Q: A tyrosine on a helix of rosid coatomer subunit epsilon offers both a ring to pack against and a hydroxyl to hydrogen bond with. It is part of the site for a 63-residue minibinder.

The target: MAGIPDHLFNLRNNFYLGSYQAAINNSDLPNLSPDDAVERDCLVYRSYIALGSYQLVINEIDSSAATPLQAVKLLALYLSNPHDKESTISSLKEWLADPAIGNNPILRLIAGIIFTHEEDYNEALKHTNAGGTMELCVFPFVFIFFTSHPCLYFFFIRNF

The starting binder: SDEEKRNLLLMVKVNIIVMEYEMSGNLSPEVREEMVAALEFFKARMGPDYQPKVQAYIEMIRQ

Modelled complex:
């Protein structure tokens, strides 16, 4: 492509094929650029979430982590504590409203997942609409339950 | 109402797959075909007004 190797190619493909343990086991990739290191960590922690290891994600991502990792931590918090999710949803809404970080693609993805789980499909569409020009009022139709897709690796498709 | 909620949910799932495709850059043919298969699955269950948009995403990913 650009003539520069994609150091994350195998990790990314393991993640999207649902080979989450393989993605984790093969994530020791030293000397990555800062952007690649953030992407690697997002894929690794999203793999842990797919395997149900929420507390590990919560404990390992600290307050100094980049915005995409903070968003992944929000998802782990949301899934790990369904009785106390209002604090997590409030933080999510604050972050989405912040113009400095609210357009981050991972944060918008996590918002789509959380608002779908809350059955707030209008909010979920608002943050996943790449066009952004006409929000959810243009697309009025919803189907609530999706049967598992056997080959698709996305844990959120299986869980929603 | 009920059809509305179904299509909104399906459109969220479509949008999530498209976001994953756009964020990732380099994806194997296997991953791209699984994304297409998921989009075909959602398209078949959506109202006809949304099917052309989902078909356009399928064609984008298949390139």
């Amino acid at each position: 492509m650009a003539g520069i190797p994609d150091h994350l190619f195998n990790l990314r493909n393991n993640f999207y094929l649902g080979s989450y343990q393989a993605a984790i086991n093969n994530s020791d990739l030293p000397n990555l650029s800062p952007d690649d290191a953030v992407e690697r960590d997002c894929l690794v922690y999203r793999s842990y979430i797919a395997l149900g290891s929420y507390q590990l994600v919560i404990n390992e991502i600290d307050s100094s982590a980049a915005t995409p990792l903070q968003a992944v931590k929000l998802l782990a918090l949301y899934l790990s504590n369904p009785h106390d999710k209002e604090s997590t949803i409030s933080s999510l809404k604050e972050w989405l409203a912040d113009p400095a970080i609210g357009n981050n693609p991972i944060l918008r993805l996590i918002a789509g997942i959380i608002f779908t789980h809350e059955e707030d499909y209008n909010e979920a569409l608002k943050h996943t609409n790449a066009g952004g020009t006409m929000e959810l009022c243009v697309f009025p139709f919803v189907f609530i339950f999706f049967t598992s897709h056997p080959c698709l690796y996305f844990f959120f498709i299986r869980n929603f | 109402s009920d059809e509305e909620k179904r299509n909104l949910l399906l459109m969220v799932k479509v949008n999530i797959i498209v976001m994953e495709y756009e964020m990732s850059g380099n994806l194997s043919p296997e991953v791209r075909e699984e994304m297409v298969a998921a989009l075909e699955f959602f398209k078949a269950r959506m109202g006809p007004d949304y099917q052309p948009k989902v078909q356009a995403y399928i064609e984008m990913i298949r390139q």

How are substitutions in the binder judged?

A: Every structure is predicted, and every effect comes from a computed rating of the interface, not a measurement.

Q: The first trial changes serine 24 to alanine in helix 1, where the serine hydrogen bonds to that tyrosine, target Tyr16. Is predicted binding stronger or weaker?

A: Neither; it is about on par, so the starting design stays. Ala24 rests against target Arg12 and Tyr16, and its backbone hydrogen bonds to Arg12, perhaps offsetting the lost hydroxyl.

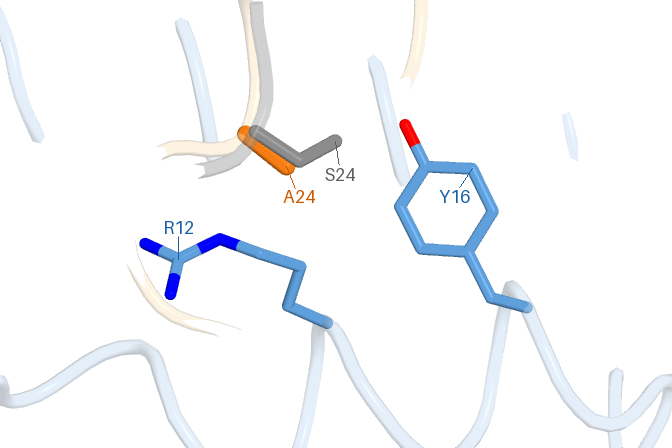
Serine 24 to alanine, with the old side chain gray, the new one orange, and target Arg12 and Tyr16 blue. These views use one predicted model apiece and draw its polar contacts as dashes; the text goes by what most predictions agree on, which may be fewer bonds.

Q: Take glutamate 3 to aspartate, lysine 5 to proline and asparagine 15 to glutamine. Glu3 has no stable contact, Lys5 touches target Tyr121, and Asn15 hydrogen bonds to target Thr128. What happens to modelled binding?

A: It is greatly impaired, and the binder cannot be placed reliably. Proline may disrupt helix 1, or the longer glutamine may misplace its amide; the trial cannot separate these effects.

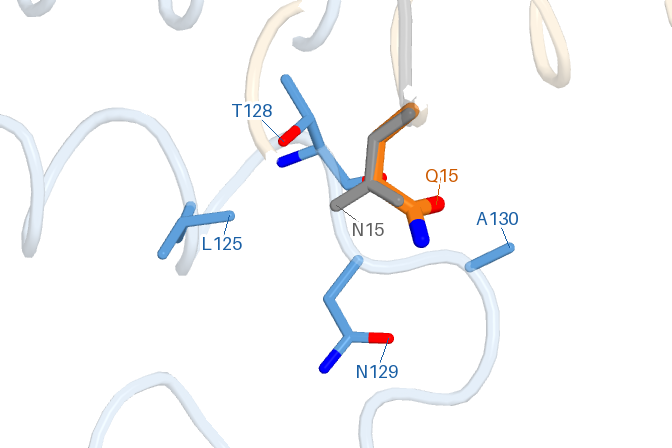
Asparagine 15 to glutamine, overlaid on the earlier pose, near target Leu125 and Thr128.

Q: Might leucine 9 to lysine, with serine 24 to alanine, be expected to bind more poorly? Leu9 lies against target Tyr121, and Ser24 bonds to target Tyr16.

A: No; it is predicted to bind better, and becomes the best design so far. Lys9 still meets Tyr121, while Ala24 only grazes target Arg12 and Tyr16. Since Ala24 alone changes little, lysine probably supplies the gain, packing with its carbon chain while its charge suits water.

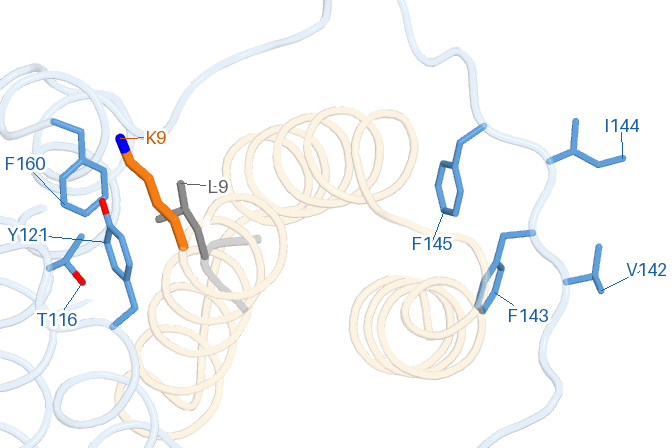
Leucine 9 to lysine, near target Thr116 and Tyr121.

Q: In helix 2, Val31 nestles against target Asn13, Tyr16 and Leu17. Is valine 31 to tyrosine predicted to be stronger or weaker than the best design so far?

A: Much weaker, with no dependable binding position. The ring is probably hard to fit where a small branched side chain sits.

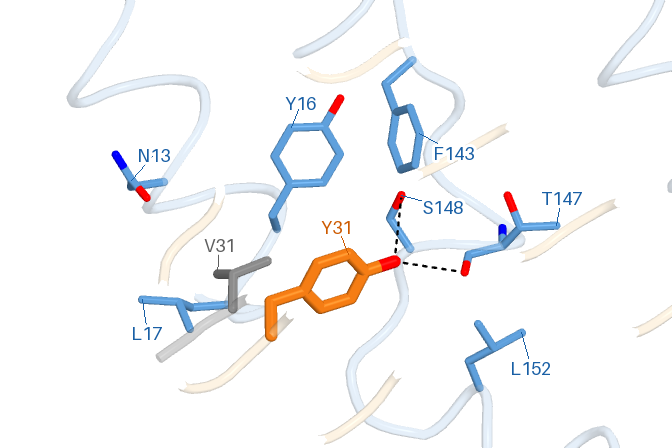
Valine 31 to tyrosine, near target Asn13, Tyr16 and Leu17.

Q: Lys9 touches target Tyr121, and Met23 touches target Pro105 and Ile106. What do lysine 9 to threonine and methionine 23 to leucine do?

A: They sharply impair predicted binding. The binder shifts, Thr9 hardly reaches Tyr121, binder Lys5 loses that ring, and Leu23 keeps only Pro105. Thinner packing at either end of helix 1 could be responsible.

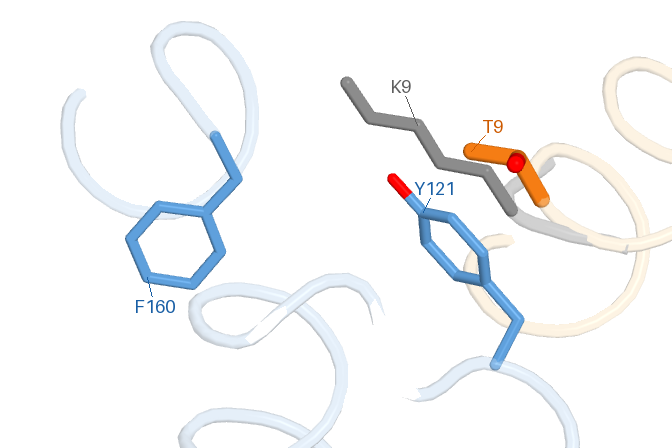
Lysine 9 to threonine, near target Tyr121 and Phe160.

Q: Alanine 38 to tyrosine, glutamate 59 to histidine and arginine 62 to phenylalanine replace residues in helices 2 and 3 with no lasting target contact. Should poorer binding be expected?

A: Yes, poorer binding is expected. The pose moves, Tyr38 brushes target His149, Cys151 and Arg158, and the others remain off the interface. These contacts give no clear cause.

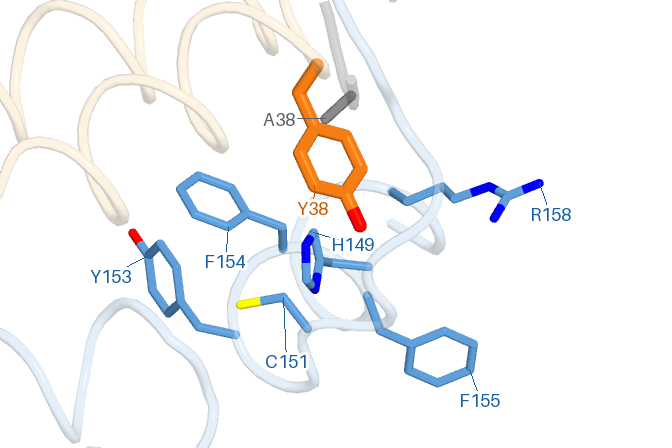
Alanine 38 to tyrosine, near target His149, Cys151 and Arg158.

Q: Lys13 skims target Ile157 and Phe160, and Glu22 skims target Ala130. With lysine 13 to phenylalanine and glutamate 22 to glutamine, is computed binding stronger or weaker?

A: Weaker. Phe13 settles against target Thr116, Phe156 and Phe160, and Gln22 grazes target Thr133 and Met134. However, the binder shifts and its Glu20 loses a hydrogen bond to target Tyr153, which may outweigh the added packing.

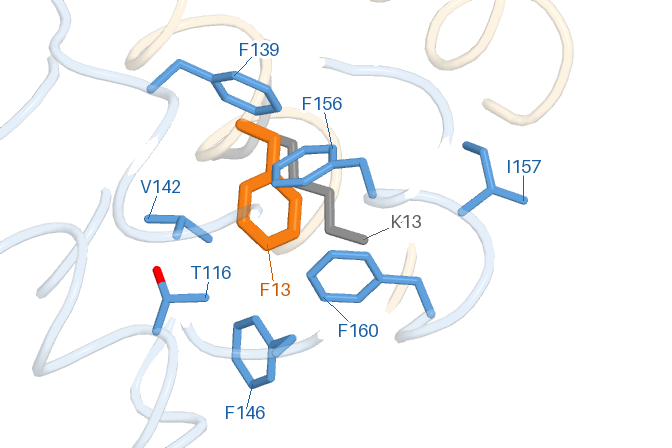
Lysine 13 to phenylalanine, near target Thr116, Phe156 and Phe160.

Q: Explain the effect of leucine 8 to phenylalanine, glutamate 22 to alanine and methionine 60 to valine. Leu8 contacts target Tyr121 and Leu125, Glu22 just reaches target Ala130, and Met60 has no steady partner on the target.

A: Predicted binding is severely impaired. No trustworthy pose emerges, so contacts cannot show which substitution is responsible.

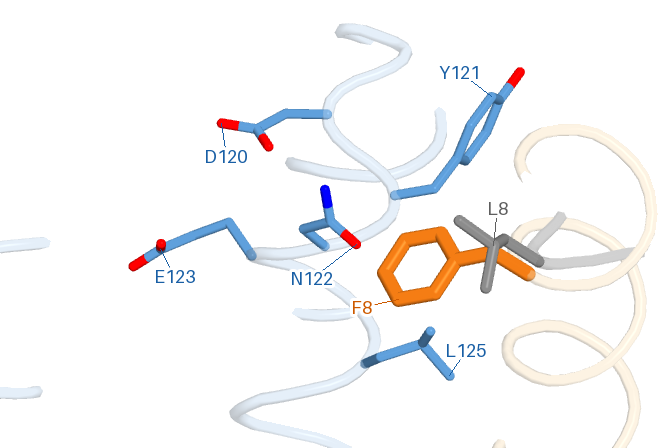
Leucine 8 to phenylalanine, overlaid on the earlier pose, near target Tyr121 and Leu125.

Q: Met19, in helix 1, lies among target Arg108, Leu109 and Thr128. Might methionine 19 to phenylalanine be expected to bind more poorly?

A: Yes, the prediction is poorer. Phe19 keeps those neighbors and adds target Pro105, but the binder moves and its Ile16 leaves Leu109. A rigid ring may fit less readily than flexible methionine.

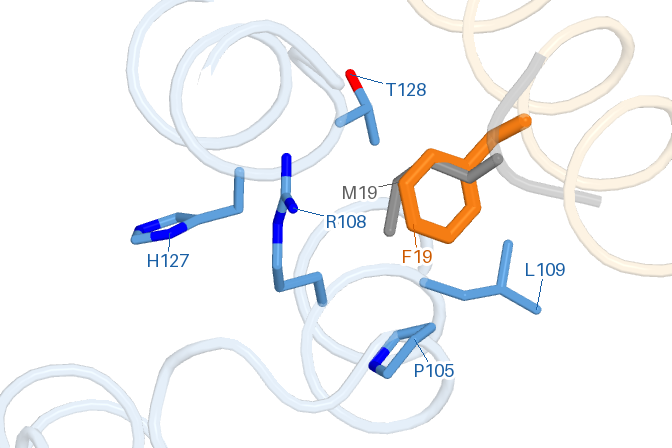
Methionine 19 to phenylalanine, near target Pro105, Arg108, Leu109 and Thr128.

Q: Consider valine 12 to alanine, methionine 23 to isoleucine and leucine 27 to valine. Val12 touches target Ala124 and Leu125, Met23 target Pro105 and Ile106, and loop residue Leu27 target Arg12 and Tyr16. Is predicted binding stronger or weaker?

A: Stronger, and all three carry forward. Ala12 keeps Leu125, Ile23 adds target Leu109, and Val27 retains its partners. In the shifted pose, binder Ala24 gains a backbone hydrogen bond to Arg12 and packing with Tyr16, while binder Ile16 loses Leu109 and binder Ser28 loses its side-chain bond to target Asn13. Compact side chains may let the binder settle better, but none earns the credit alone.

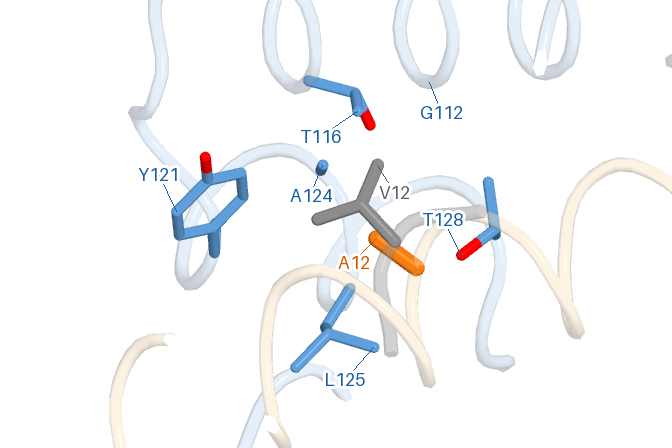
Valine 12 to alanine, near target Ala124 and Leu125.

Q: What do leucine 8 to phenylalanine and tyrosine 57 to aspartate do? Leu8 now rests on target Leu125, and Tyr57, in helix 3, makes no regular target contact.

A: They impair modelled binding. Phe8 still meets Leu125 as the pose changes, so contacts explain little. The ring's bulk could matter, or aspartate could unsettle the binder's fold.

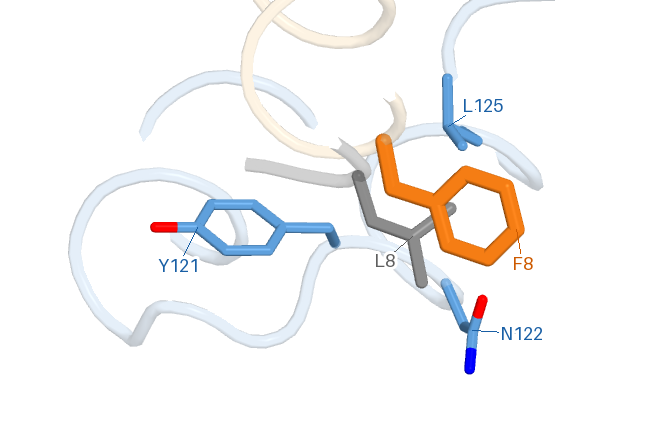
Leucine 8 to phenylalanine, near target Tyr121, Asn122 and Leu125.

Q: Phe42, in helix 2, leans on target Arg158. Is phenylalanine 42 to lysine expected to bind more poorly?

A: No; predicted binding improves, and Lys42 joins the best design so far. It has no persistent target contact, and binder Glu20, Val27 and Met35 lose packing with target Tyr153, Tyr16 and Phe154, respectively. Those losses do not explain the gain, though lysine may suit an exposed position better.

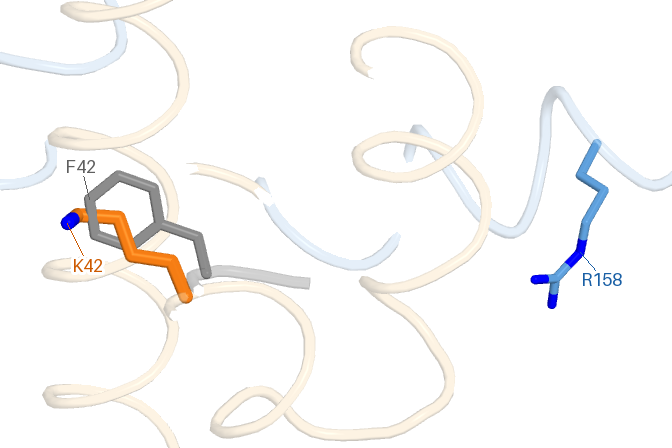
Phenylalanine 42 to lysine, with target Arg158.

Q: Val27 now touches only target Arg12. Does valine 27 to histidine give a stronger or weaker predicted binder?

A: Weaker. His27 reaches target Arg12 and Tyr16, and binder Ser28 gains target Phe9, but binder Ala24 loses its backbone bond to Arg12 and its contact with Tyr16. The larger side chain seems to displace the end of helix 1.

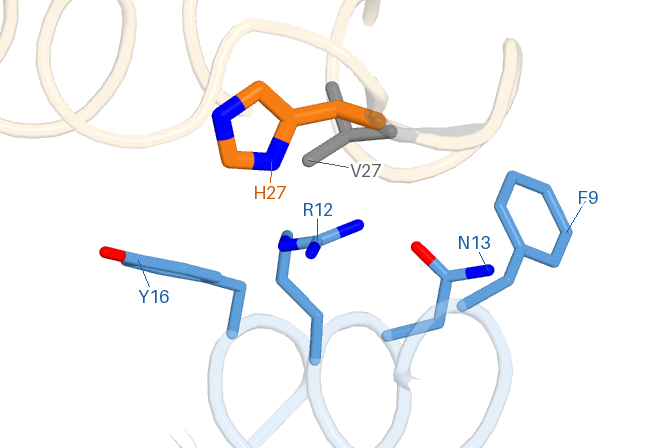
Valine 27 to histidine, near target Phe9, Arg12 and Tyr16.

Q: Lys5 forms a salt bridge with target Glu119 and lies along target Tyr121. What does lysine 5 to arginine do?

A: It leaves computed binding about unchanged, so lysine stays. Arg5 keeps both interactions and adds a hydrogen bond to the Glu119 backbone. Either long, positive side chain appears to serve.

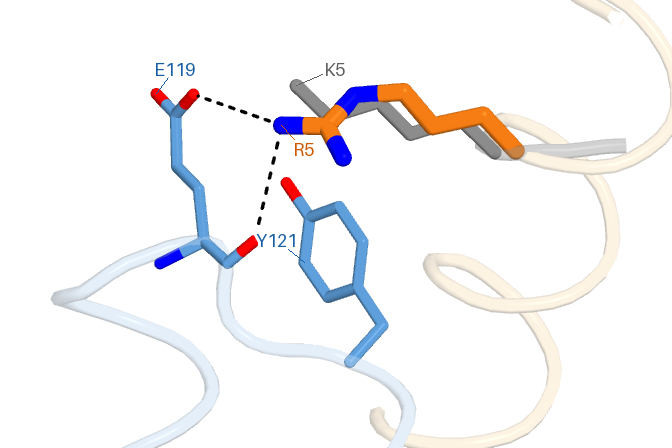
Lysine 5 to arginine, near target Glu119 and Tyr121.

Q: Might glutamate 22 to arginine with glutamine 63 to alanine be expected to bind more poorly? Glu22 grazes target Ala130, and terminal Gln63 has no stable contact.

A: No; predicted binding is similar, and neither is kept. Arg22 presses against Ala130 and hydrogen bonds to its backbone, but this peripheral contact seems to add little.

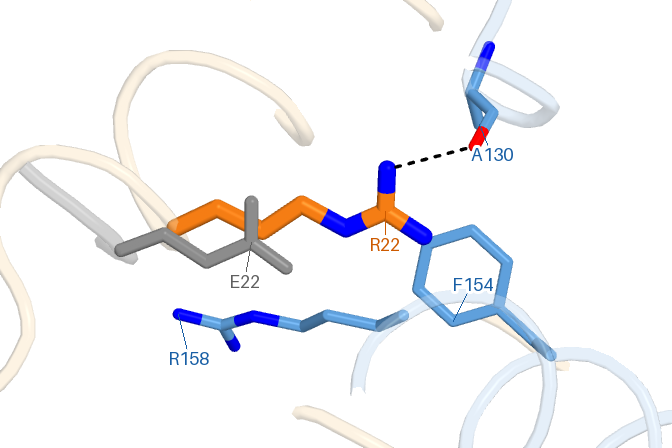
Glutamate 22 to arginine, near target Ala130.

Q: The backbone of loop residue Ser28 hydrogen bonds to target Asn13. Is serine 28 to methionine modelled as stronger or weaker?

A: Neither, so serine remains. Met28 keeps that bond and adds packing with Asn13, while binder Glu20 loses its hydrogen bond to target Tyr16 and binder Glu30 leaves target Leu17. Gains and losses may cancel.

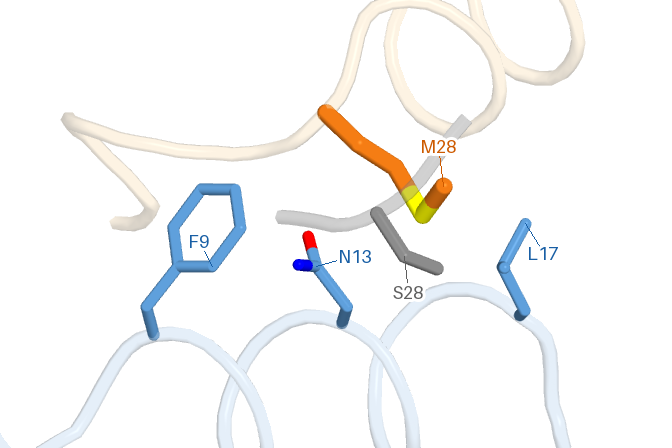
Serine 28 to methionine, near target Phe9, Asn13 and Leu17.

Q: What about methionine 11 to valine with valine 31 to tyrosine? Met11 contacts target Leu125, and Val31 target Asn13, Tyr16 and Leu17.

A: They impair predicted binding. Val11 touches target Leu125 and Met134, and binder Ser28 gains a hydrogen bond to Asn13. But Tyr31 loses Asn13, and binder Leu8 and Ala12 come off Leu125. Given its earlier result alone, tyrosine is the likelier cause.

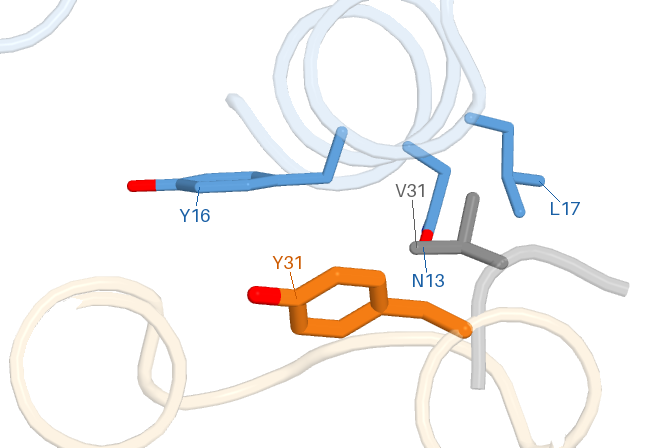
Valine 31 to tyrosine, beside target Asn13, Tyr16 and Leu17.

Q: Is poorer binding expected from glutamate 22 to arginine with arginine 32 to lysine? Glu22 brushes target Ala130, and Arg32, in helix 2, has no consistent target contact.

A: No; similar binding is expected, and neither carries forward. Arg22 only skims target Ala130 and Thr133, and Lys32 stays clear, suggesting that these positions contribute little.

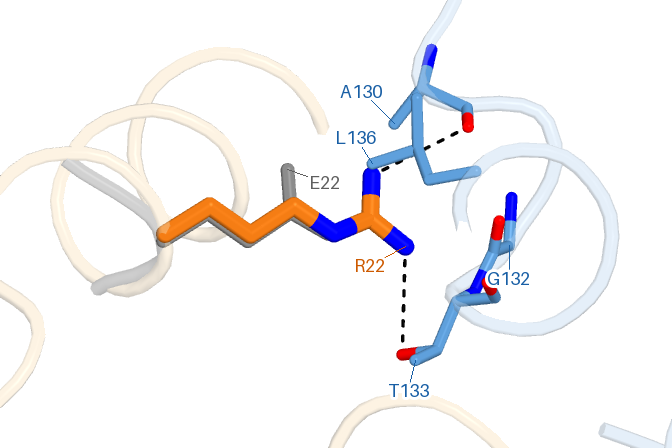
Glutamate 22 to arginine, near target Ala130 and Thr133.

Q: Take serine 28 to methionine, glutamate 33 to arginine and lysine 43 to arginine. Only Ser28 steadily engages the target, through its backbone bond to Asn13. Is predicted binding stronger or weaker?

A: Neither; it is about level with the best design so far, which stays. Met28 keeps the bond and rests on Asn13, while the arginines find no lasting partner. A backbone interaction plausibly tolerates either side chain.

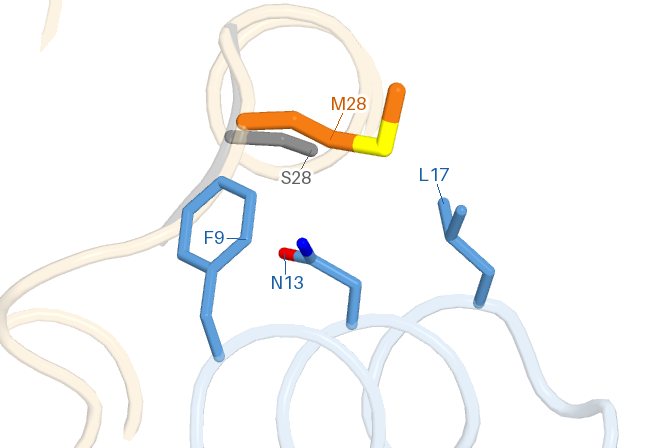
Serine 28 to methionine, beside target Phe9, Asn13 and Leu17.

Q: Which design is best overall?

A: The one combining Lys9, Ala12, Ile23, Ala24, Val27 and Lys42. It is predicted to bind far better than the start, with a confidently modelled interface.

Its sequence: SDEEKRNLKLMAKVNIIVMEYEIAGNVSPEVREEMVAALEFKKARMGPDYQPKVQAYIEMIRQ

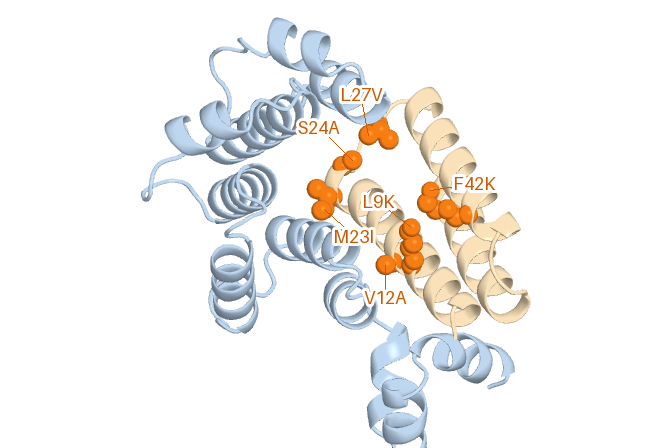
The whole complex, with the target pale blue, the binder pale orange and side chains that differ from the start as orange spheres.

Q: What does this target want from a binder?

A: The predictions favor long, positive side chains at binder positions 5 and 9 against target Tyr121, with position 5 also pairing with target Glu119. Nonpolar binder Leu8, Met11 and Ala12 cover target Leu125, and binder Ile16 meets target Gly112 and Ile113. The binder's flexible Met19 and branched Ile23 share target Leu109.

Polar contacts accompany this packing, although none is tested by a clean side-chain removal. Binder Asn15 bonds to target Thr128, binder Glu20 to target Tyr16 and Arg46, and binder Asn26 to target Asp6. The binder backbone at positions 24, 26 and 28 holds target Arg12 and Asn13. Nearby, the predictions favor compact binder residues, Ala24, Val27 and Val31, and away from the interface they favor lysine over phenylalanine at 42.

They disfavor rings at binder positions 19, 27 and 31. Proline at 5, threonine at 9, leucine at 23 and phenylalanine at 8 or 13 are suspect, though seen only in combinations. An added contact is often no improvement, particularly when it displaces an existing one.